Editing a nanobody against 4a-hydroxytetrahydrobiopterin dehydratase

The target is 4a-hydroxytetrahydrobiopterin dehydratase from Gammaproteobacteria, possibly just one domain of it. The site spans a helical face, a neighboring strand and nearby loop residues.

Target sequence: MQLPTIHESWRLERNATGLARQFSFESYSQTRRFLDALADLSEREGYYPNLNFNRTQVNVGIEADAKTLGSKEYGFAAQTDTLISDRLVDEGE

Starting nanobody: EVQLVESGGGLVQAGESLRLSCAASGSIDSFWEIGWYRQPPGKQREGVAAIFRGKLKSYAESVKGRFAISKANAKNTVYLQMNSLRPEDTAVYYCKVEYDEEDYWGQGTQVTVSS

Modelled complex:
Amino acid sequence: MQLPTIHESWRLERNATGLARQFSFESYSQTRRFLDALADLSEREGYYPNLNFNRTQVNVGIEADAKTLGSKEYGFAAQTDTLISDRLVDEGE
Amino acid sequence: EVQLVESGGGLVQAGESLRLSCAASGSIDSFWEIGWYRQPPGKQREGVAAIFRGKLKSYAESVKGRFAISKANAKNTVYLQMNSLRPEDTAVYYCKVEYDEEDYWGQGTQVTVSS
Repeated sequence: MQLPTIHESWRLERNATGLARQFSFESYSQTRRFLDALADLSEREGYYPNLNFNRTQVNVGIEADAKTLGSKEYGFAAQTDTLISDRLVDEGE
Repeated sequence: EVQLVESGGGLVQAGESLRLSCAASGSIDSFWEIGWYRQPPGKQREGVAAIFRGKLKSYAESVKGRFAISKANAKNTVYLQMNSLRPEDTAVYYCKVEYDEEDYWGQGTQVTVSS
């Protein structure tokens, strides 16, 4: 089975049992929009990532339930990538 | 208008646990954000843990794995379970709600961790 393509900024953690990516924003308003979109995605998918945050940054962590990353985790990461792709281009990605 | 009443602060030794409570005058799931911020002595207020849109949980990196935010919708209350406390967790802890694009803050409750 082929895993979904994810943005190059996702990093493997904990011996490849997790994926993490930091998202940076110019303002709290942009951060709120991202968090709203992420909440909608999480509700649709039934998956809730680990977060840490400040007013301009959100760190998203995806951890495998079965201790092996699979298509569900990579799929969620890929869908997360689509939430802010235009904003990352604006910041010189 | 949202009213917030915090409780549960106190003095404990390093390694011990505390549970903070925040009773709100409205439904937890109706708030865009409800959570906990803290202000350590001589430092700026910082986010600790929050629930967004009733379901999405967030934690500061420094407390991840030690603190847990939870809610009791029937009581309009959120909790912060703080385990493995360290002296650097010493701060005034504030409950915060964001509703209808307005911020509401509790009075704050002092947590002091001695070692």

Residues are numbered sequentially along each chain, without an antibody numbering scheme. Nothing is measured in a lab: every structure and outcome is computed.

The binder's S58, in CDR2, rests against L51 and F53 on the target's strand. After S58->Q, is the binder predicted to attach better? No, less well, so the start remains the current lead. The variant has no reliable pose; glutamine may be too long to fit beside the strand.

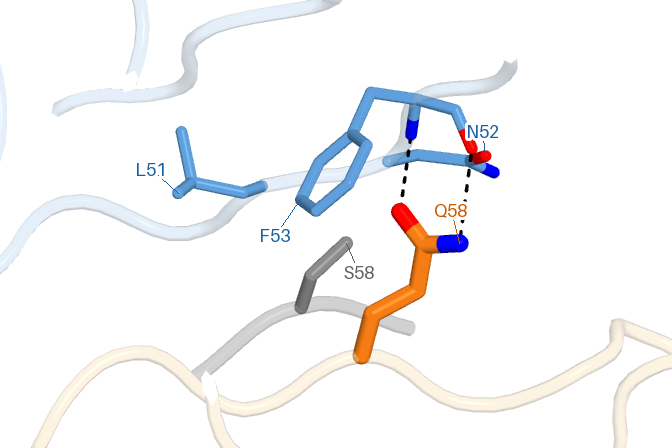
S58->Q near target L51, N52 and F53, with the old side chain gray, the new one orange and target residues blue. Each close-up shows one of several predicted models, with close polar atoms joined by dashes; the discussion ignores those that don't recur across predictions.

Does S58->T, at the same spot against target L51 and F53, reduce predicted affinity? Yes, and serine stays. Again no dependable pose emerges. Threonine keeps the hydroxyl and adds only a methyl group, which suggests very little spare room.

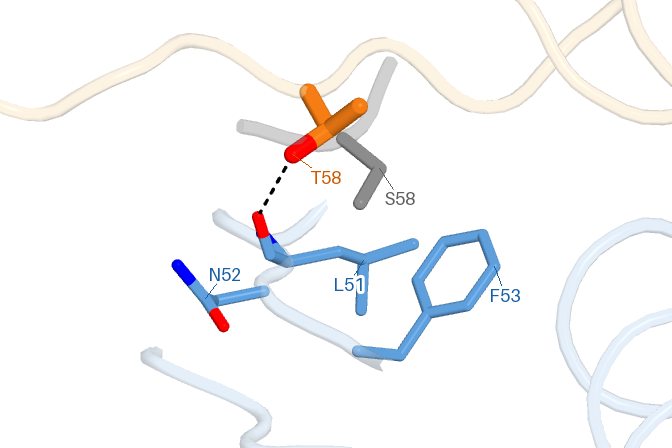
S58->T near target L51, N52 and F53.

The binder's L56, also in CDR2, lies between the target's helix and strand, touching A39 and L51. Would L56->F improve on the current lead? No, it is a predicted setback. The binding mode becomes uncertain, perhaps because a rigid ring cannot settle where leucine does.

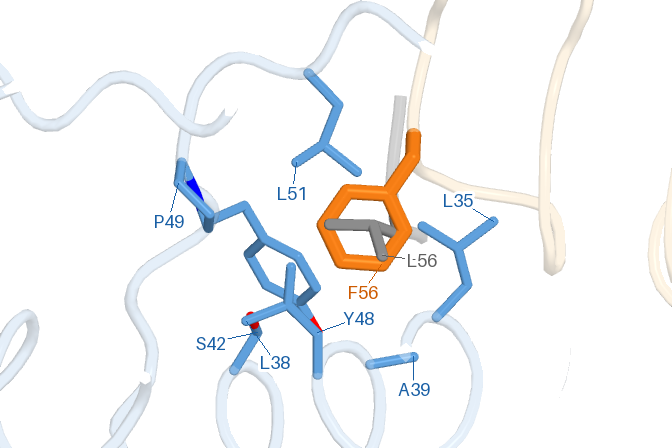
L56->F among target residues including L35, A39 and L51.

The binder's CDR2 residue K55 forms a salt bridge with target E43 and leans on Y48. Is attachment expected to be better after K55->V? Yes, and this variant becomes the current lead. Valine packs against target A39, E43 and Y48, while binder R53 and S58 gain hydrogen bonds to the backbones of target D36 and L51, respectively. Compact nonpolar packing may be worth more here than a salt bridge from a flexible lysine.

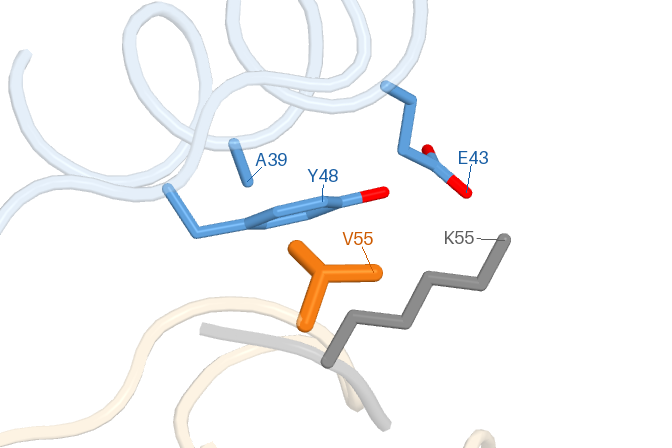
K55->V near target A39, E43 and Y48.

In CDR2, binder R53 forms salt bridges with target D36 and D40, bonds to the D36 backbone and touches A39. Binder L56 now sits against target L38, A39, P49 and L51. Do R53->H and L56->A together reduce predicted affinity? Yes, greatly, and both are dropped. No trustworthy pose is found. Histidine is shorter than arginine and mostly neutral, and alanine fills less space than leucine, so either could be responsible.

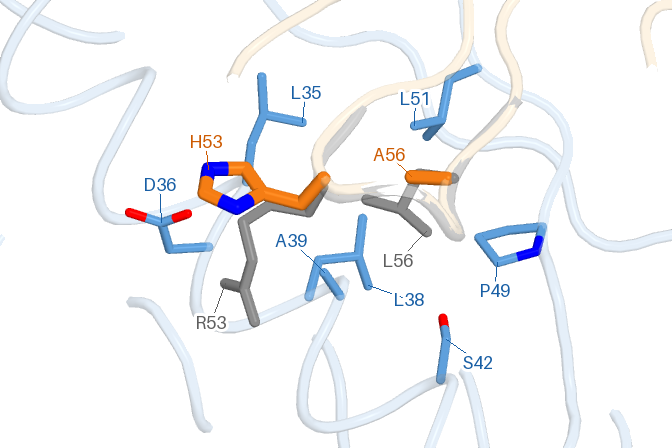
R53->H and L56->A, laid onto the earlier design's pose, near target D36, A39 and L51.

Binder L56 fills that same hollow around target A39 and L51, and S58 bonds to the L51 backbone while touching F53. Would L56->M with S58->V be an improvement? No, the prediction is a large setback, and neither is kept. The binder cannot be placed with confidence. Valine lacks serine's hydroxyl and branches like threonine, which makes it a suspect, but methionine's share is unknown.

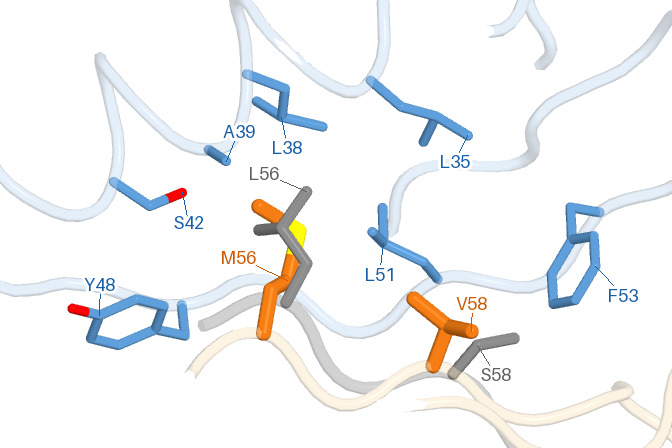
L56->M and S58->V near target A39, L51 and F53.

The binder's W32, in CDR1, lies against R32 and L35 on the target's helix. Does the binder attach better in the model after W32->I? Yes, and the current lead now carries I32 and V55. Isoleucine touches only target R32, but binder F52 gains packing against target R32, L35 and D36, apparently using the vacated space. The gain comes despite losses, including binder E98's salt bridge to target R32 and S58's bond to the L51 backbone.

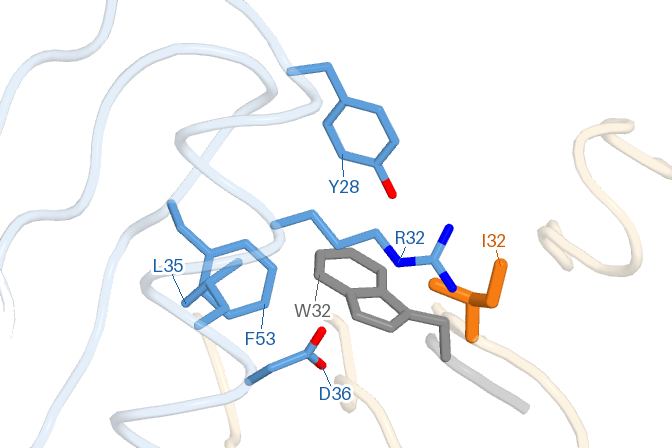
W32->I near target R32, L35 and D36.

The binder's K57, in CDR2, only grazes target L51 and F53. Does K57->R lower the computed affinity? Yes, so lysine stays. Arginine just brushes L51, and binder L56 loses contact with target L35. The charge is unchanged, and these small shifts do not clearly explain the result.

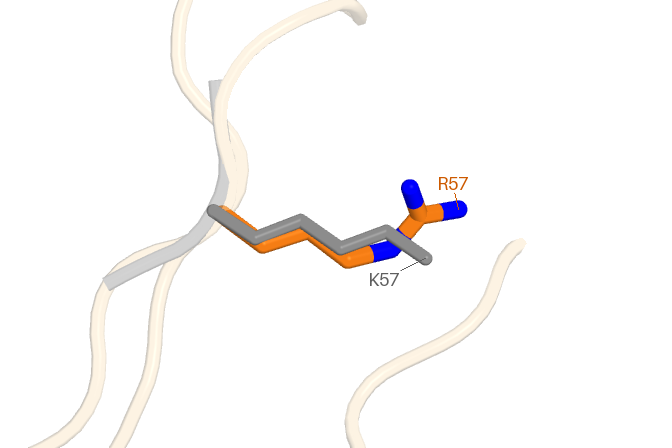
K57->R, with no target residue close enough to be drawn.

Binder E33, in CDR1, has only a glancing contact with target F53, whereas F52, in CDR2, presses on target R32, L35, D36 and F53. Would adopting E33->A and F52->T improve the design? No, a large setback is predicted, and the current lead stands. No convincing pose remains. Replacing the ring with a small polar group may empty this patch, though the two edits cannot be separated.

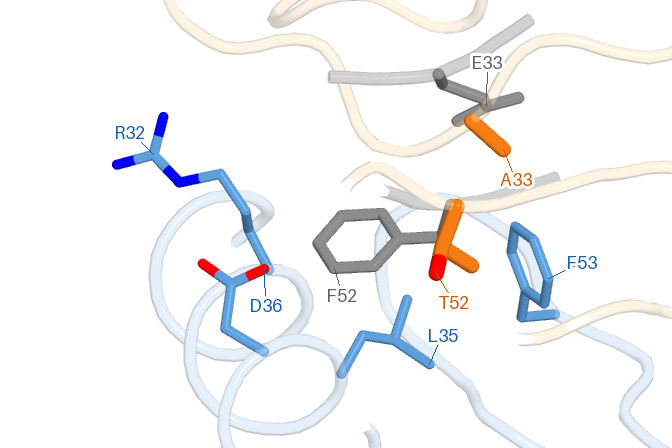
E33->A and F52->T near target R32, L35, D36 and F53.

Is attachment predicted to be better after F52->I alone, which replaces that ring against the target's helix and F53? No, it is far weaker, and the edit is set aside. Isoleucine touches target L51 and F53 but no longer the helix, and binder S58 loses its contacts with F53. With isoleucine at both 32 and 52, the binder probably has too little bulk to cover target L35.

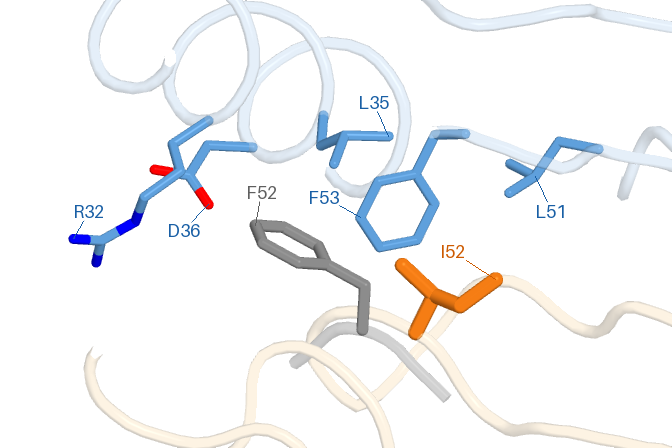
F52->I near target L35, D36, L51 and F53.

In the current lead, binder I32 touches only target R32, while F52 spans the helix and F53. Do I32->W and F52->I together reduce predicted affinity? No, they raise it greatly, giving a new current lead with W32, I52 and V55. Tryptophan covers target R32 and L35 and hydrogen-bonds to D36, while isoleucine packs against F53. Binder R53 regains target A39, and S58 bonds to the L51 backbone.

The two positions appear coupled: I52 hurts beside I32, yet W32 with I52 surpasses the earlier W32 with F52. The patch seems to suit one aromatic ring with a smaller neighbor.

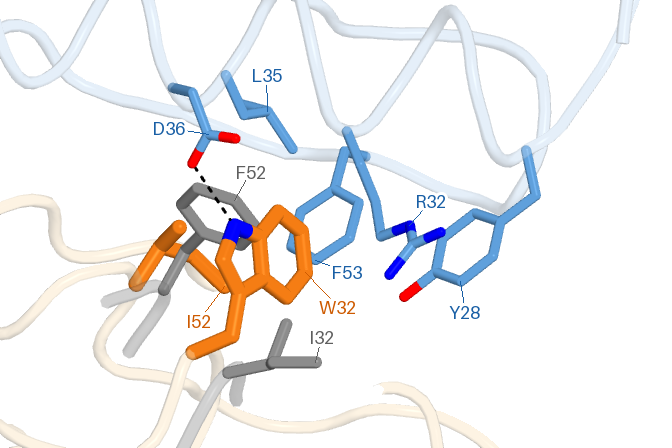
I32->W and F52->I near target R32, L35, D36 and F53.

Binder L56 now contacts target L38, A39 and L51. Would L56->F be an improvement in this setting? No, it is a large predicted setback, and leucine stays. The pose is once more unreliable, suggesting that the hollow is a poor fit for a ring in either background.

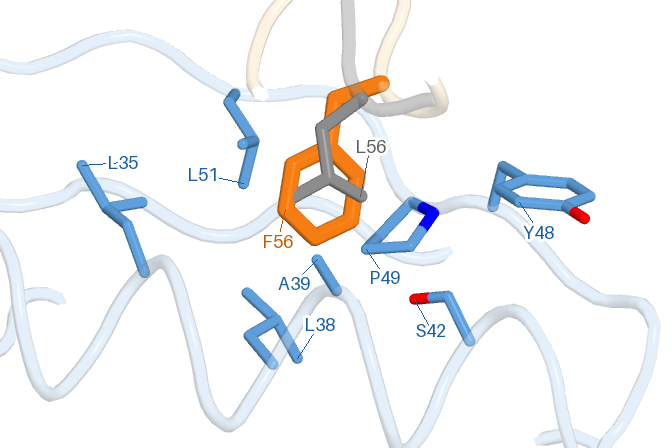
L56->F among target residues including L38, A39 and L51.

The binder's Y59, in CDR2, uses its backbone to hydrogen-bond with the target's L51 backbone and with N52. Is the binder expected to attach better after Y59->F? No, about as before, so tyrosine is retained. Both bonds persist, although binder K64 loses contact with target N50. The hydroxyl probably matters little because the main chain does the bonding.

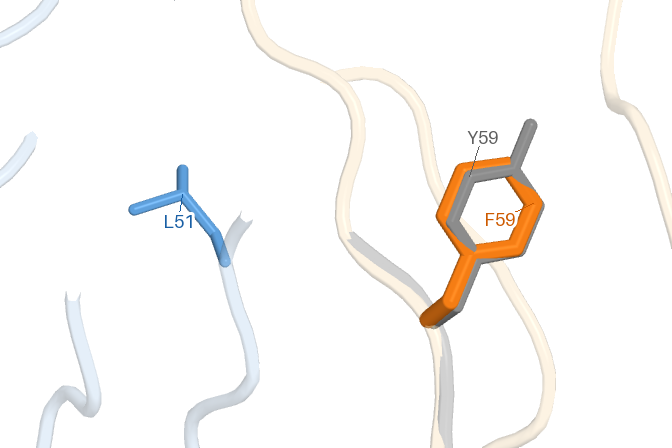
Y59->F beside target L51.

Binder R53 still pairs with the acidic D36 and D40 of the target and rests on A39. Does R53->Y cut predicted affinity? Yes, sharply, and arginine stays. No credible pose is obtained. Tyrosine, like the histidine tried earlier, cannot supply arginine's full positive charge, which these aspartates likely favor.

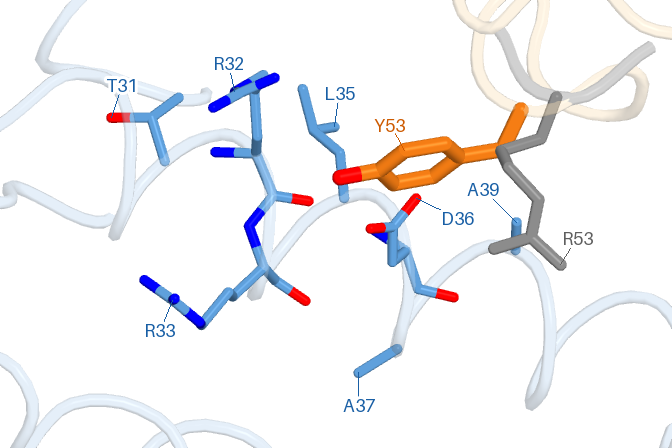
R53->Y, laid onto the earlier design's pose, near target R32, D36 and A39.

Binder E33 skims target Y28 and F53, and I52 packs against F53. Would E33->I with I52->F improve on the current lead? No, the model gives a large setback, and both are discarded. Both new side chains touch target F53, and phenylalanine also reaches L35 and D36, but binder W32 loses its L35 packing and D36 hydrogen bond. The rings may compete for space, though the edit at 33 could also contribute.

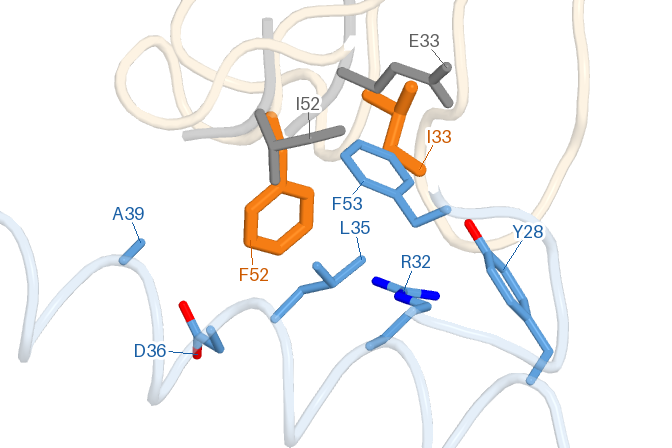
E33->I and I52->F near target L35, D36 and F53.

The binder's E101, in CDR3, lies against target R32 and forms a salt bridge with it. After E101->S, is attachment predicted to be better? No, about the same, and the current lead is unchanged. Serine hardly reaches R32. The bridge seems dispensable, perhaps because binder E98 also pairs with that arginine.

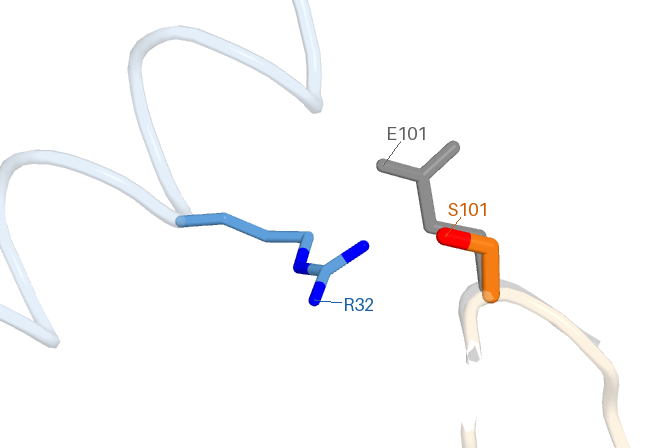
E101->S beside target R32.

The best design overall carries K55->V and F52->I, with tryptophan restored at 32. It is predicted to bind far better than the start, with a confidently modelled interface.

Final nanobody: EVQLVESGGGLVQAGESLRLSCAASGSIDSFWEIGWYRQPPGKQREGVAAIIRGVLKSYAESVKGRFAISKANAKNTVYLQMNSLRPEDTAVYYCKVEYDEEDYWGQGTQVTVSS

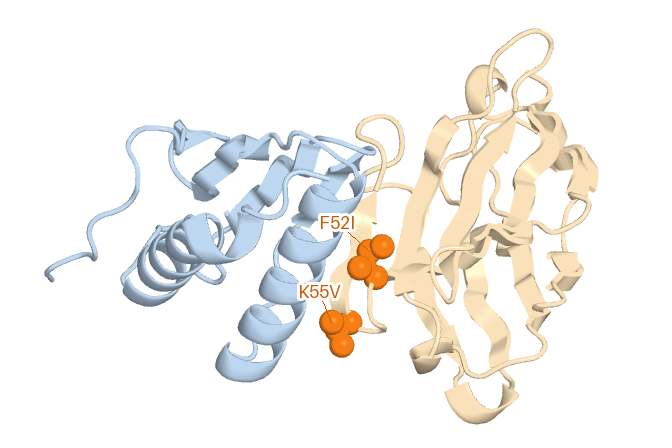
The final complex, with the target pale blue, the binder pale orange and side chains that differ from the start as orange spheres.

Along the target's helix, the predictions favor binder W32 over R32, L35 and D36, paired with the smaller I52 against the strand's F53. They favor arginine at binder 53 for target D36 and D40, a compact valine at 55 by A39 and E43, and leucine at 56 between helix and strand. Beside target L51, they favor a small serine at 58, with the backbone of 59 bonding to the strand. Binder E98 contacts target Y28 and R32 but is never varied, while the hydroxyl of Y59 and the charge of E101 appear optional.

The predictions disfavor enlarging binder 58, placing a ring at 56, replacing R53 with tyrosine and exchanging K57 for arginine. Positions 32 and 52 are best chosen together, since two isoleucines or two aromatic rings fare worse than one of each.